The target is the ribosomal silencing factor RsfS from Eubacteriales, or possibly one domain of it. The site is a largely hydrophobic surface of helices and strands, with adjoining loops, and the binder is a nanobody (VHH).

Target sequence: MDSKTMAMAAAKALYDRKGEHVDVIHVADMTIIADYMVLASGNSPIQVRALCDDLQEKMAEQGVDCIRLEGYASGRWIVCDYGDLLVHIFHKEEREFYNLERLWSDGGNVERYEG

Starting binder: QVQLQESGGGLVQPGGSLRLSCTASESISNSLALGWYRQISGKERELVARIFVIYNKPDYSDSVKGRFTITRDNTKNTVYLQMNSLKRGDTAVYYCNADRESDYGIEHIWGQGTQVTVSS

Predicted complex (target, then binder):
């Protein structure tokens, strides 16, 4: 599965599970770490963990397994590493504080997933 | 308990340069973010520069972009802030920060602060 298709699948999984402000960021021109980043927010640590659980289930149904998972226990900032895709699931407070969209935006590479 | 110690503050003329250092009492290589904030008299503490460790990517406030550079040396557990082309508006107490993951949340660890004064 190519990196754009993975990013859109992850965005859909998060959106369908009621993740807030699901953004897809194309970063291949800015870093070698990934081609895409997907960001989403939850309103509580429980919701953030649930988003991560559903993301992993939906991606696994398509044959894509998470390589590494960080931050699950706290539910404040979870990073799901899919290689060419990095998924960031934030509690809404940490989303605002860290503001990764601003860090990686070039004015044209951020897309809000709306279904 | 991680302790952060800032150094390098002082008095400098406009247009001058300073280099701030922040040394941690133990490894900070597993931090989420490492950085510098400042408190200008009469204002709230604001971001100056930080490094997101997973990306090794600097994030600068607009007011310092192009003038300040954040770097780190993991072998010395140290974070640096090179401040060039200093302006009177940069006068503030500068605080080192490390954000660490725990099972119960993200812990924000702060140094005591170092004064930077830009005055002729």
């Amino acid at each position: 599965m190519d990196s754009k298709t993975m990013a859109m699948a992850a965005a859909k999984a998060l959106y369908d599970r009621k993740g807030e402000h699901v953004d897809v960021i194309h970063v291949a021109d800015m870093t070698i770490i990934a081609d895409y980043m997907v960001l989403a927010s939850g309103n509580s640590p429980i919701q953030v963990r649930a988003l991560c659980d559903d993301l992993q289930e939906k991606m696994a149904e398509q044959g894509v397994d998470c390589i590494r998972l960080e931050g699950y226990a706290s539910g404040r900032w979870i990073v799901c590493d899919y290689g060419d895709l990095l998924v960031h699931i934030f509690h809404k407070e940490e989303r605002e504080f860290y503001n990764l969209e601003r860090l990686w935006s070039d004015g044209g590479n951020v897309e809000r997933y709306e279904g | 308990q991680v302790q952060l110690q800032e150094s390098g503050g002082g008095l400098v003329q406009p247009g001058g340069s300073l280099r701030l250092s922040c040394t941690a009492s133990e490894s900070i290589s597993n931090s989420l973010a490492l950085g510098w904030y400042r408190q200008i008299s009469g204002k709230e503490r604001e971001l100056v520069a930080r490094i997101f460790v997973i990306y090794n990517k600097p994030d600068y406030s607009d007011s310092v972009k192009g003038r300040f550079t954040i770097t780190r040396d993991n072998t010395k557990n140290t974070v640096y802030l090179q401040m060039n082309s200093l302006k009177r508006g940069d006068t503030a107490v500068y605080y080192c920060n490390a954000d660490r993951e725990s099972d119960y949340g993200i812990e924000h660890i702060w140094g005591q602060g170092t004064q930077v004064t830009v005055s002729s």

Numbering is sequential along each chain and follows no antibody scheme. All structures are computed, and each outcome comes from comparing predicted interfaces, not from measurement. Each round edits the baseline, meaning the best design so far.

## Round 1: I54L+P58G+D59Y

Binder I54 packs against target V79, P58 grazes target L103, and D59 touches L103 while forming a salt bridge with target R102. This variant is predicted to be a weaker binder than the baseline and is dropped. Y59 hydrogen-bonds to R102 and binder D62 takes over the salt bridge, but binder R50 loses its hydrogen bonds to the target backbone at F97 and Y98. A larger residue beside a flexible glycine may unsettle CDR2.

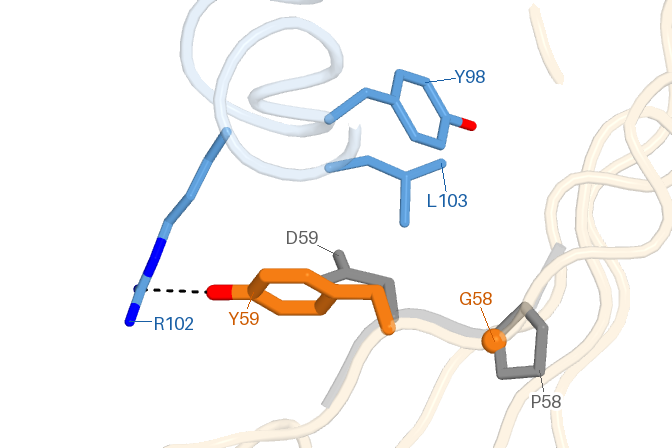
D59Y and P58G near target Y98, R102 and L103, with old side chains gray, new ones orange and target residues blue. Dashes in these pictures mark polar contacts in a single prediction; a bond that most other predictions lack is treated as absent in the text.

## Round 2: I54L

Binder I54, resting against target V79, is now edited alone. For the I54L variant, predicted binding improves, and it becomes the baseline. Leucine only brushes target V79, L86 and H88, so the contacts do not explain the gain. The round 1 loss probably involves P58G, D59Y or both.

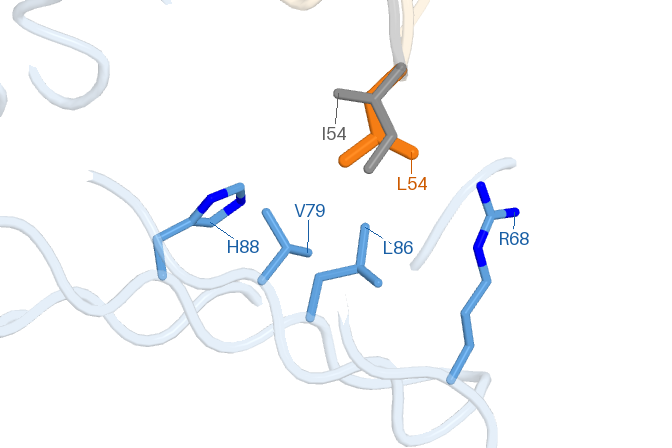
I54L near target V79, L86 and H88.

## Round 3: R50H+D103P+I106E

Binder R50 hydrogen-bonds to the backbone of target F97 and Y98, D103 skims target A73 and S74, and I106 lies against target R76 and W77. The edits severely compromise predicted affinity and are dropped. H50 touches Y98 without the backbone bonds, while P103 and E106 make no stable contact. Histidine probably lacks arginine's reach, and glutamate may suit a packing position poorly.

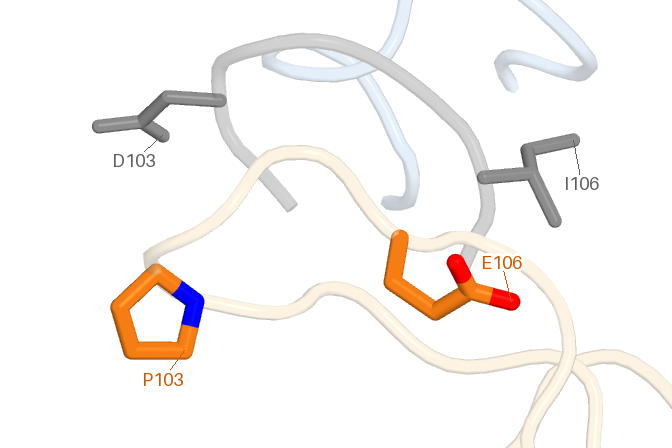
I106E and D103P, with the old binder laid onto the new pose and no target residue close enough to draw.

## Round 4: Y55F+E101D+G105E

Binder Y55 sits among target I33, M37, L86, H88 and W104, hydrogen-bonding to H88. Binder E101 touches target G71 and bonds to S74, while G105 grazes target S74 and R76. The variant is modelled as a stronger binder and becomes the baseline.

F55 gives up the H88 hydrogen bond and L86 contact but gains target L100 and L103, which suggests that this hydrophobic pocket needs no hydroxyl. D101 retains the S74 bond, binder D103 engages target A73 and the S74 backbone, and binder I106 reaches target E94. Either loop could account for the gain.

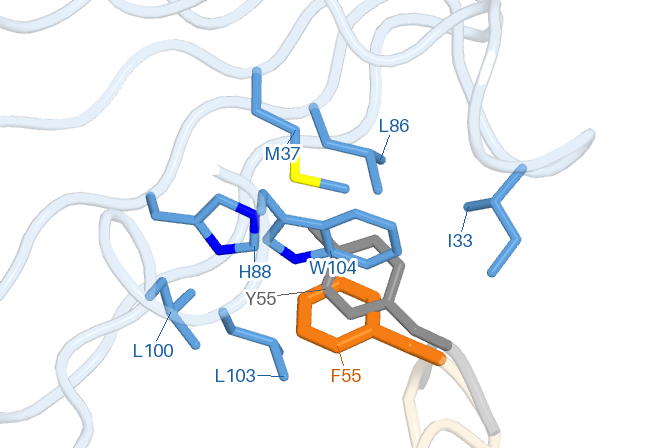
Y55F among target I33, M37, H88, L100, L103 and W104.

## Round 5: L32M+P58Y+S102H

Binder L32 rests against target W77, while P58 and S102 lightly touch target L103 and S74, respectively. Predicted binding deteriorates sharply, and the baseline stands. M32 keeps W77, but H102 has no stable partner, and binder F55 trades target M37 and L103 for W77. The edits may jointly displace this ring within its pocket.

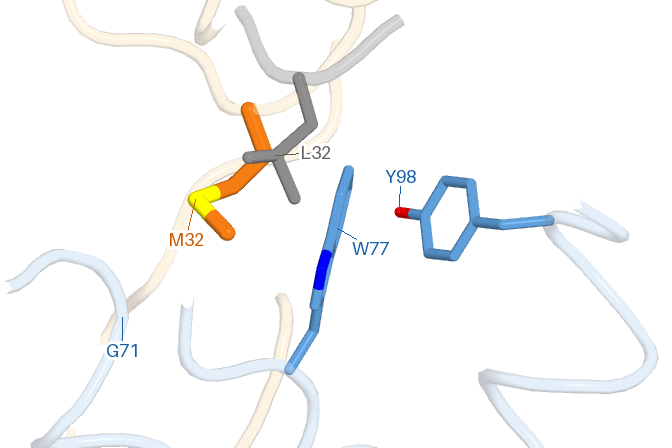
L32M near target G71, W77 and Y98.

## Round 6: A33T+S102T

Binder A33 makes marginal contact with target Y98, as S102 does with target S74. The pair boosts predicted affinity and is carried forward. T33 now packs against Y98, whereas T102 remains peripheral. Threonine plausibly fills a small gap beside the ring, although neither edit is tested alone.

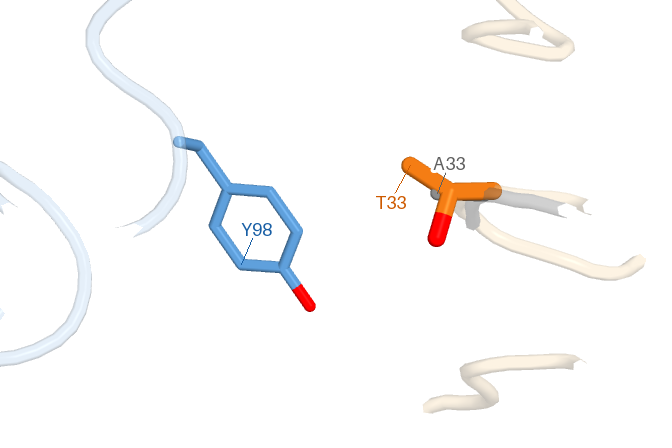
A33T beside target Y98.

## Round 7: T33S+D59S

Binder T33 contacts target Y98, and D59 pairs with target R102 and touches L103. The variant is expected to bind more weakly than the baseline and is dropped. The serines only graze Y98 and L103. Because binder D62 picks up the salt bridge, lost packing is the likelier cause.

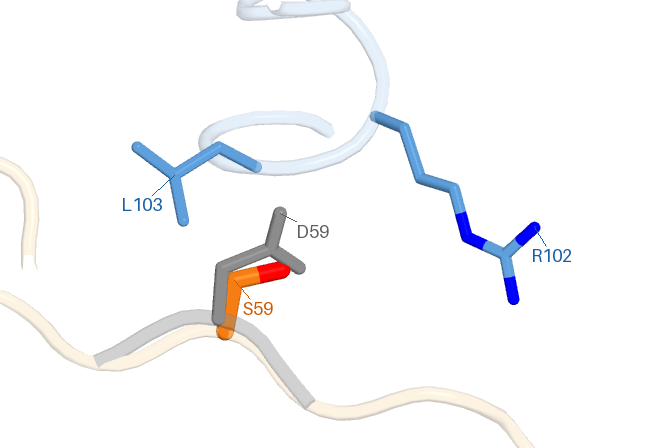
D59S near target R102 and L103.

## Round 8: L54D+K57V

In the current baseline, binder L54 packs against target V79, and K57 lies along target L103 and W104. Computed binding deteriorates, so neither edit is kept. V57 preserves lysine's contacts, but D54 leaves V79 and only brushes target R68. A carboxylate is probably a poor match for this nonpolar patch.

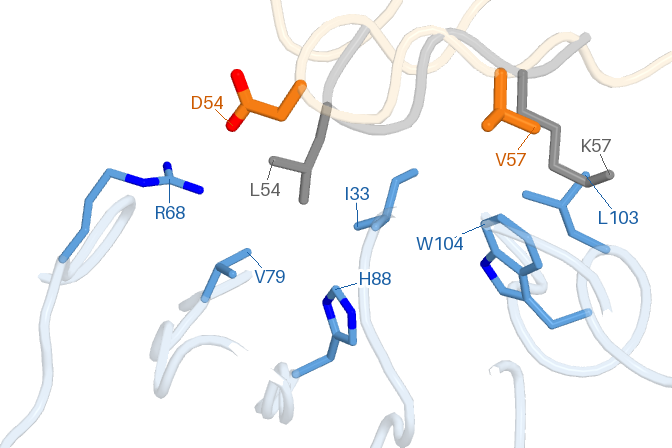
K57V and L54D near target R68, V79, L103 and W104.

## Round 9: T33S+F55L

Binder T33 meets target Y98, and F55 fills the hydrophobic pocket. The edits greatly compromise modelled affinity and are dropped. S33 again loosens from Y98, and L55 retains only target H88 and L100. Leucine is hydrophobic but appears too small to span the pocket as a ring does.

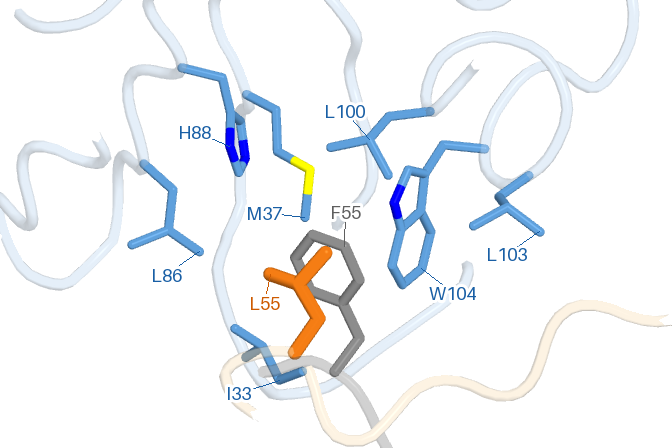
F55L among target I33, M37, H88, L100, L103 and W104.

## Round 10: F52I+L54I+Y104D

Binder F52 contacts target W77, Y98, L100 and L103, L54 meets target V79, and Y104 skims target S74. The variant is predicted to be a far weaker binder, and the baseline stands. I54 keeps V79 and D104 stays peripheral, but I52 loses W77 and Y98, and binder R50 loses its bond to target F97. Lost aromatic packing is a plausible cause, though it is not isolated.

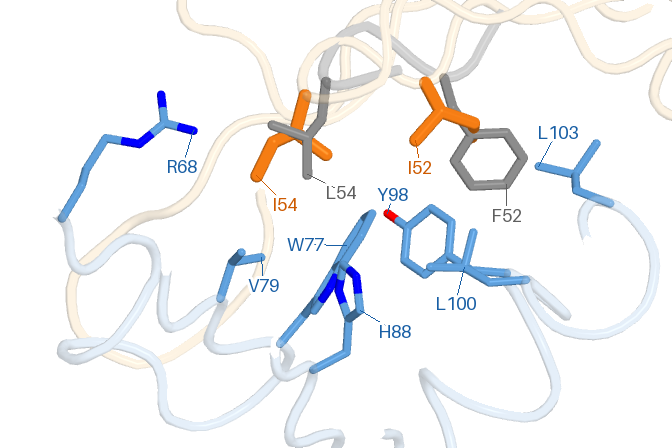
F52I and L54I near target W77, V79, Y98, L100 and L103.

## Round 11: D59K+D103R

Binder D59 engages target R102 and L103, and binder D103 rests against target A73. Predicted binding deteriorates markedly, and both edits are dropped. The new side chains make only glancing contacts, and the salt bridge disappears without replacement. Target R102 may repel K59, although either charge reversal could contribute.

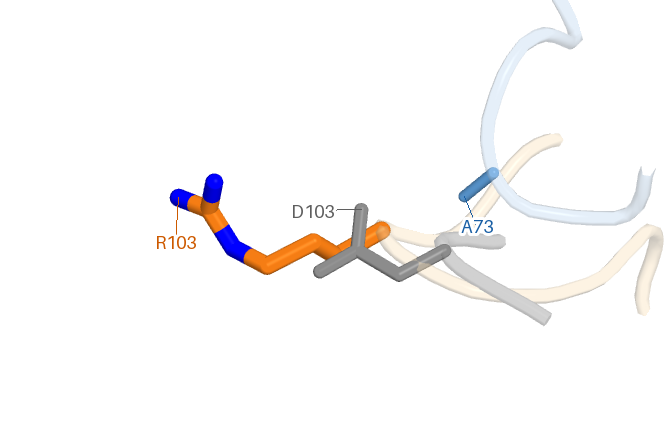
D103R near target A73, with the old binder laid onto the new pose.

## Round 12: E105G

Binder E105 lightly touches target S74 and R76. Restoring glycine leaves predicted affinity about the same, and the baseline keeps E105. G105 makes the same faint contacts, so the round 4 gain more likely comes from Y55F, E101D or both.

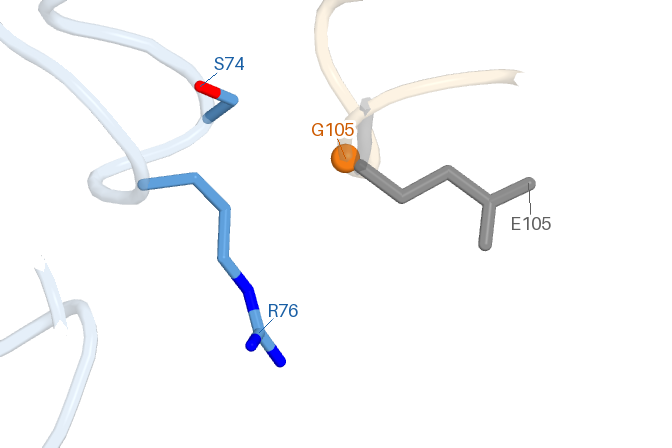
E105G near target S74 and R76.

## Round 13: L54I

Binder L54 sits against target V79. The L54I variant is predicted to bind much as the baseline does, and L54 stays. Isoleucine makes the same contact, so leucine's advantage in round 2 seems to depend on the surrounding sequence. This also points to F52I or Y104D for the round 10 loss.

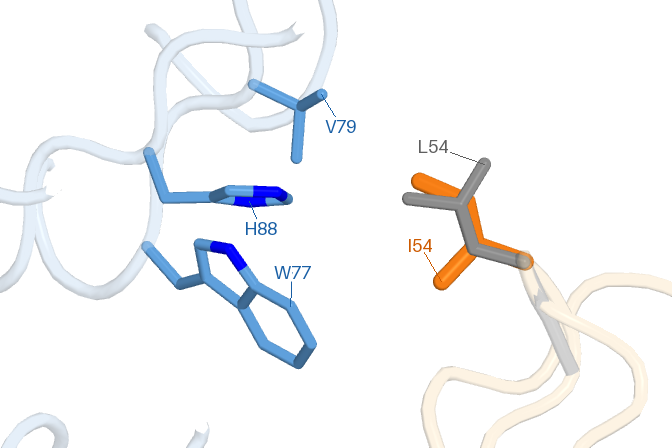
L54I near target W77, V79 and H88.

## Round 14: F55A+D59E

Binder F55 occupies the pocket, while D59 contacts target R102 and L103. Modelled binding deteriorates steeply, and the baseline stands. A55 merely grazes target I33. E59 keeps its charge and the L103 contact but forms no salt bridge, and binder R50 loses its bond to target F97. The emptied pocket probably matters, consistent with round 9.

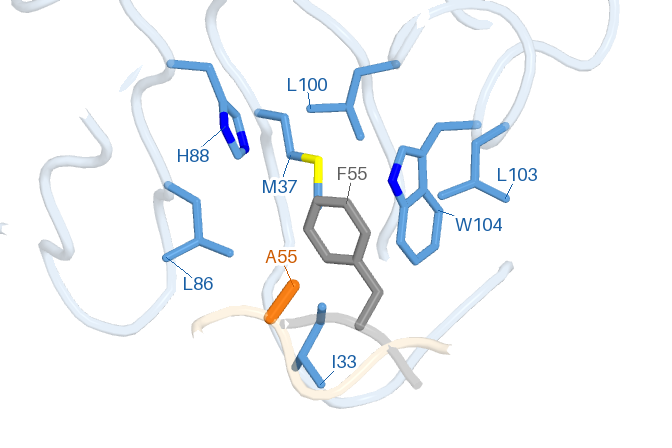
F55A among target I33, M37, H88, L100, L103 and W104.

## Round 15: F52Q+I106Y

Binder F52 lies among target W77, Y98, L100 and L103, and I106 contacts target R76 and E94. The edits severely compromise predicted affinity and are dropped. The binder cannot be placed reliably, so its new contacts are unknown. A polar amide among hydrophobic residues, or extra bulk at binder position 106, could be responsible.

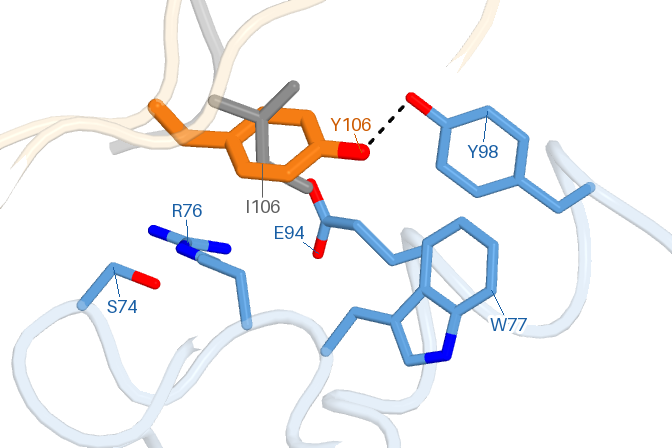
I106Y with target S74, R76, W77, E94 and Y98.

## Round 16: D59N

Binder D59 forms the salt bridge to target R102 and leans on L103. The D59N variant is essentially no different in predicted binding, and the baseline keeps D59. N59 retains L103, while binder D62 pairs with R102. The charge at binder position 59 thus seems dispensable when packing survives and a neighbor supplies the bridge.

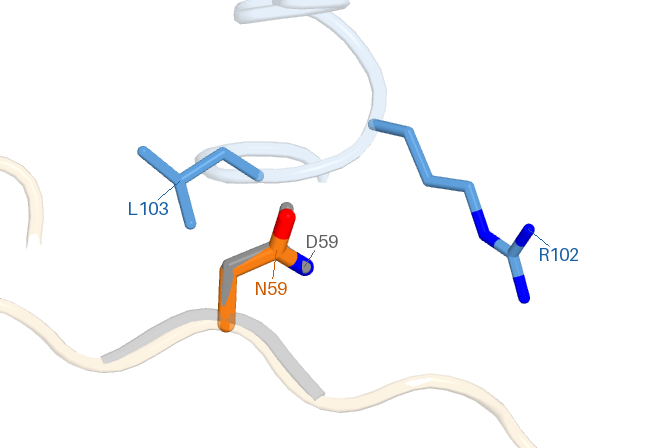
D59N near target R102 and L103.

## The resulting design

The best design is the baseline set in round 6. It carries A33T+I54L+Y55F+E101D+S102T+G105E, has a confidently modelled interface, and is predicted to bind far better than the start.

Final binder: QVQLQESGGGLVQPGGSLRLSCTASESISNSLTLGWYRQISGKERELVARIFVLFNKPDYSDSVKGRFTITRDNTKNTVYLQMNSLKRGDTAVYYCNADRDTDYEIEHIWGQGTQVTVSS

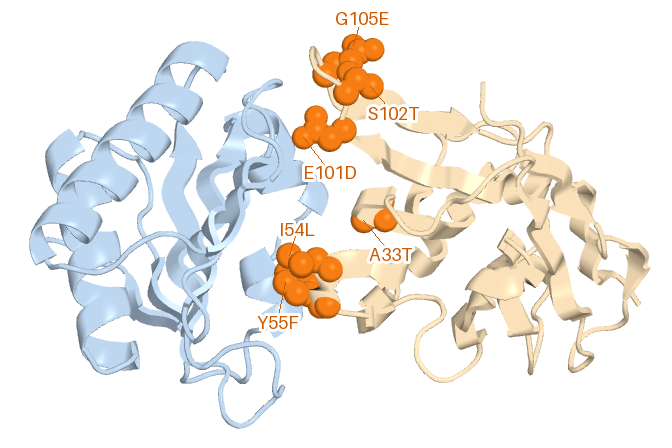
The whole final complex, with the target pale blue, the binder pale orange and side chains that differ from the start as orange spheres.

The predictions favor a binder built around aromatic residues in CDR2, with F52 against target W77 and Y98, and F55 in the pocket lined by target I33, M37, H88, L100, L103 and W104. Beside these, they favor leucine or, in the final background, isoleucine at binder position 54, threonine at 33 against target Y98, and aspartate or asparagine at 59 against target L103. The best design also keeps R50 for hydrogen bonds to the target backbone, D101 and D103 along the target loop at A73 and S74, and a nonpolar I106, whereas binder position 105 accepts glutamate or glycine.

The predictions disfavor replacing either ring with a smaller, nonaromatic side chain, placing acids at binder positions 54 or 106, shortening R50, and reversing the charges of D59 and D103. These cautions come from combined edits, so the share of each remains an inference.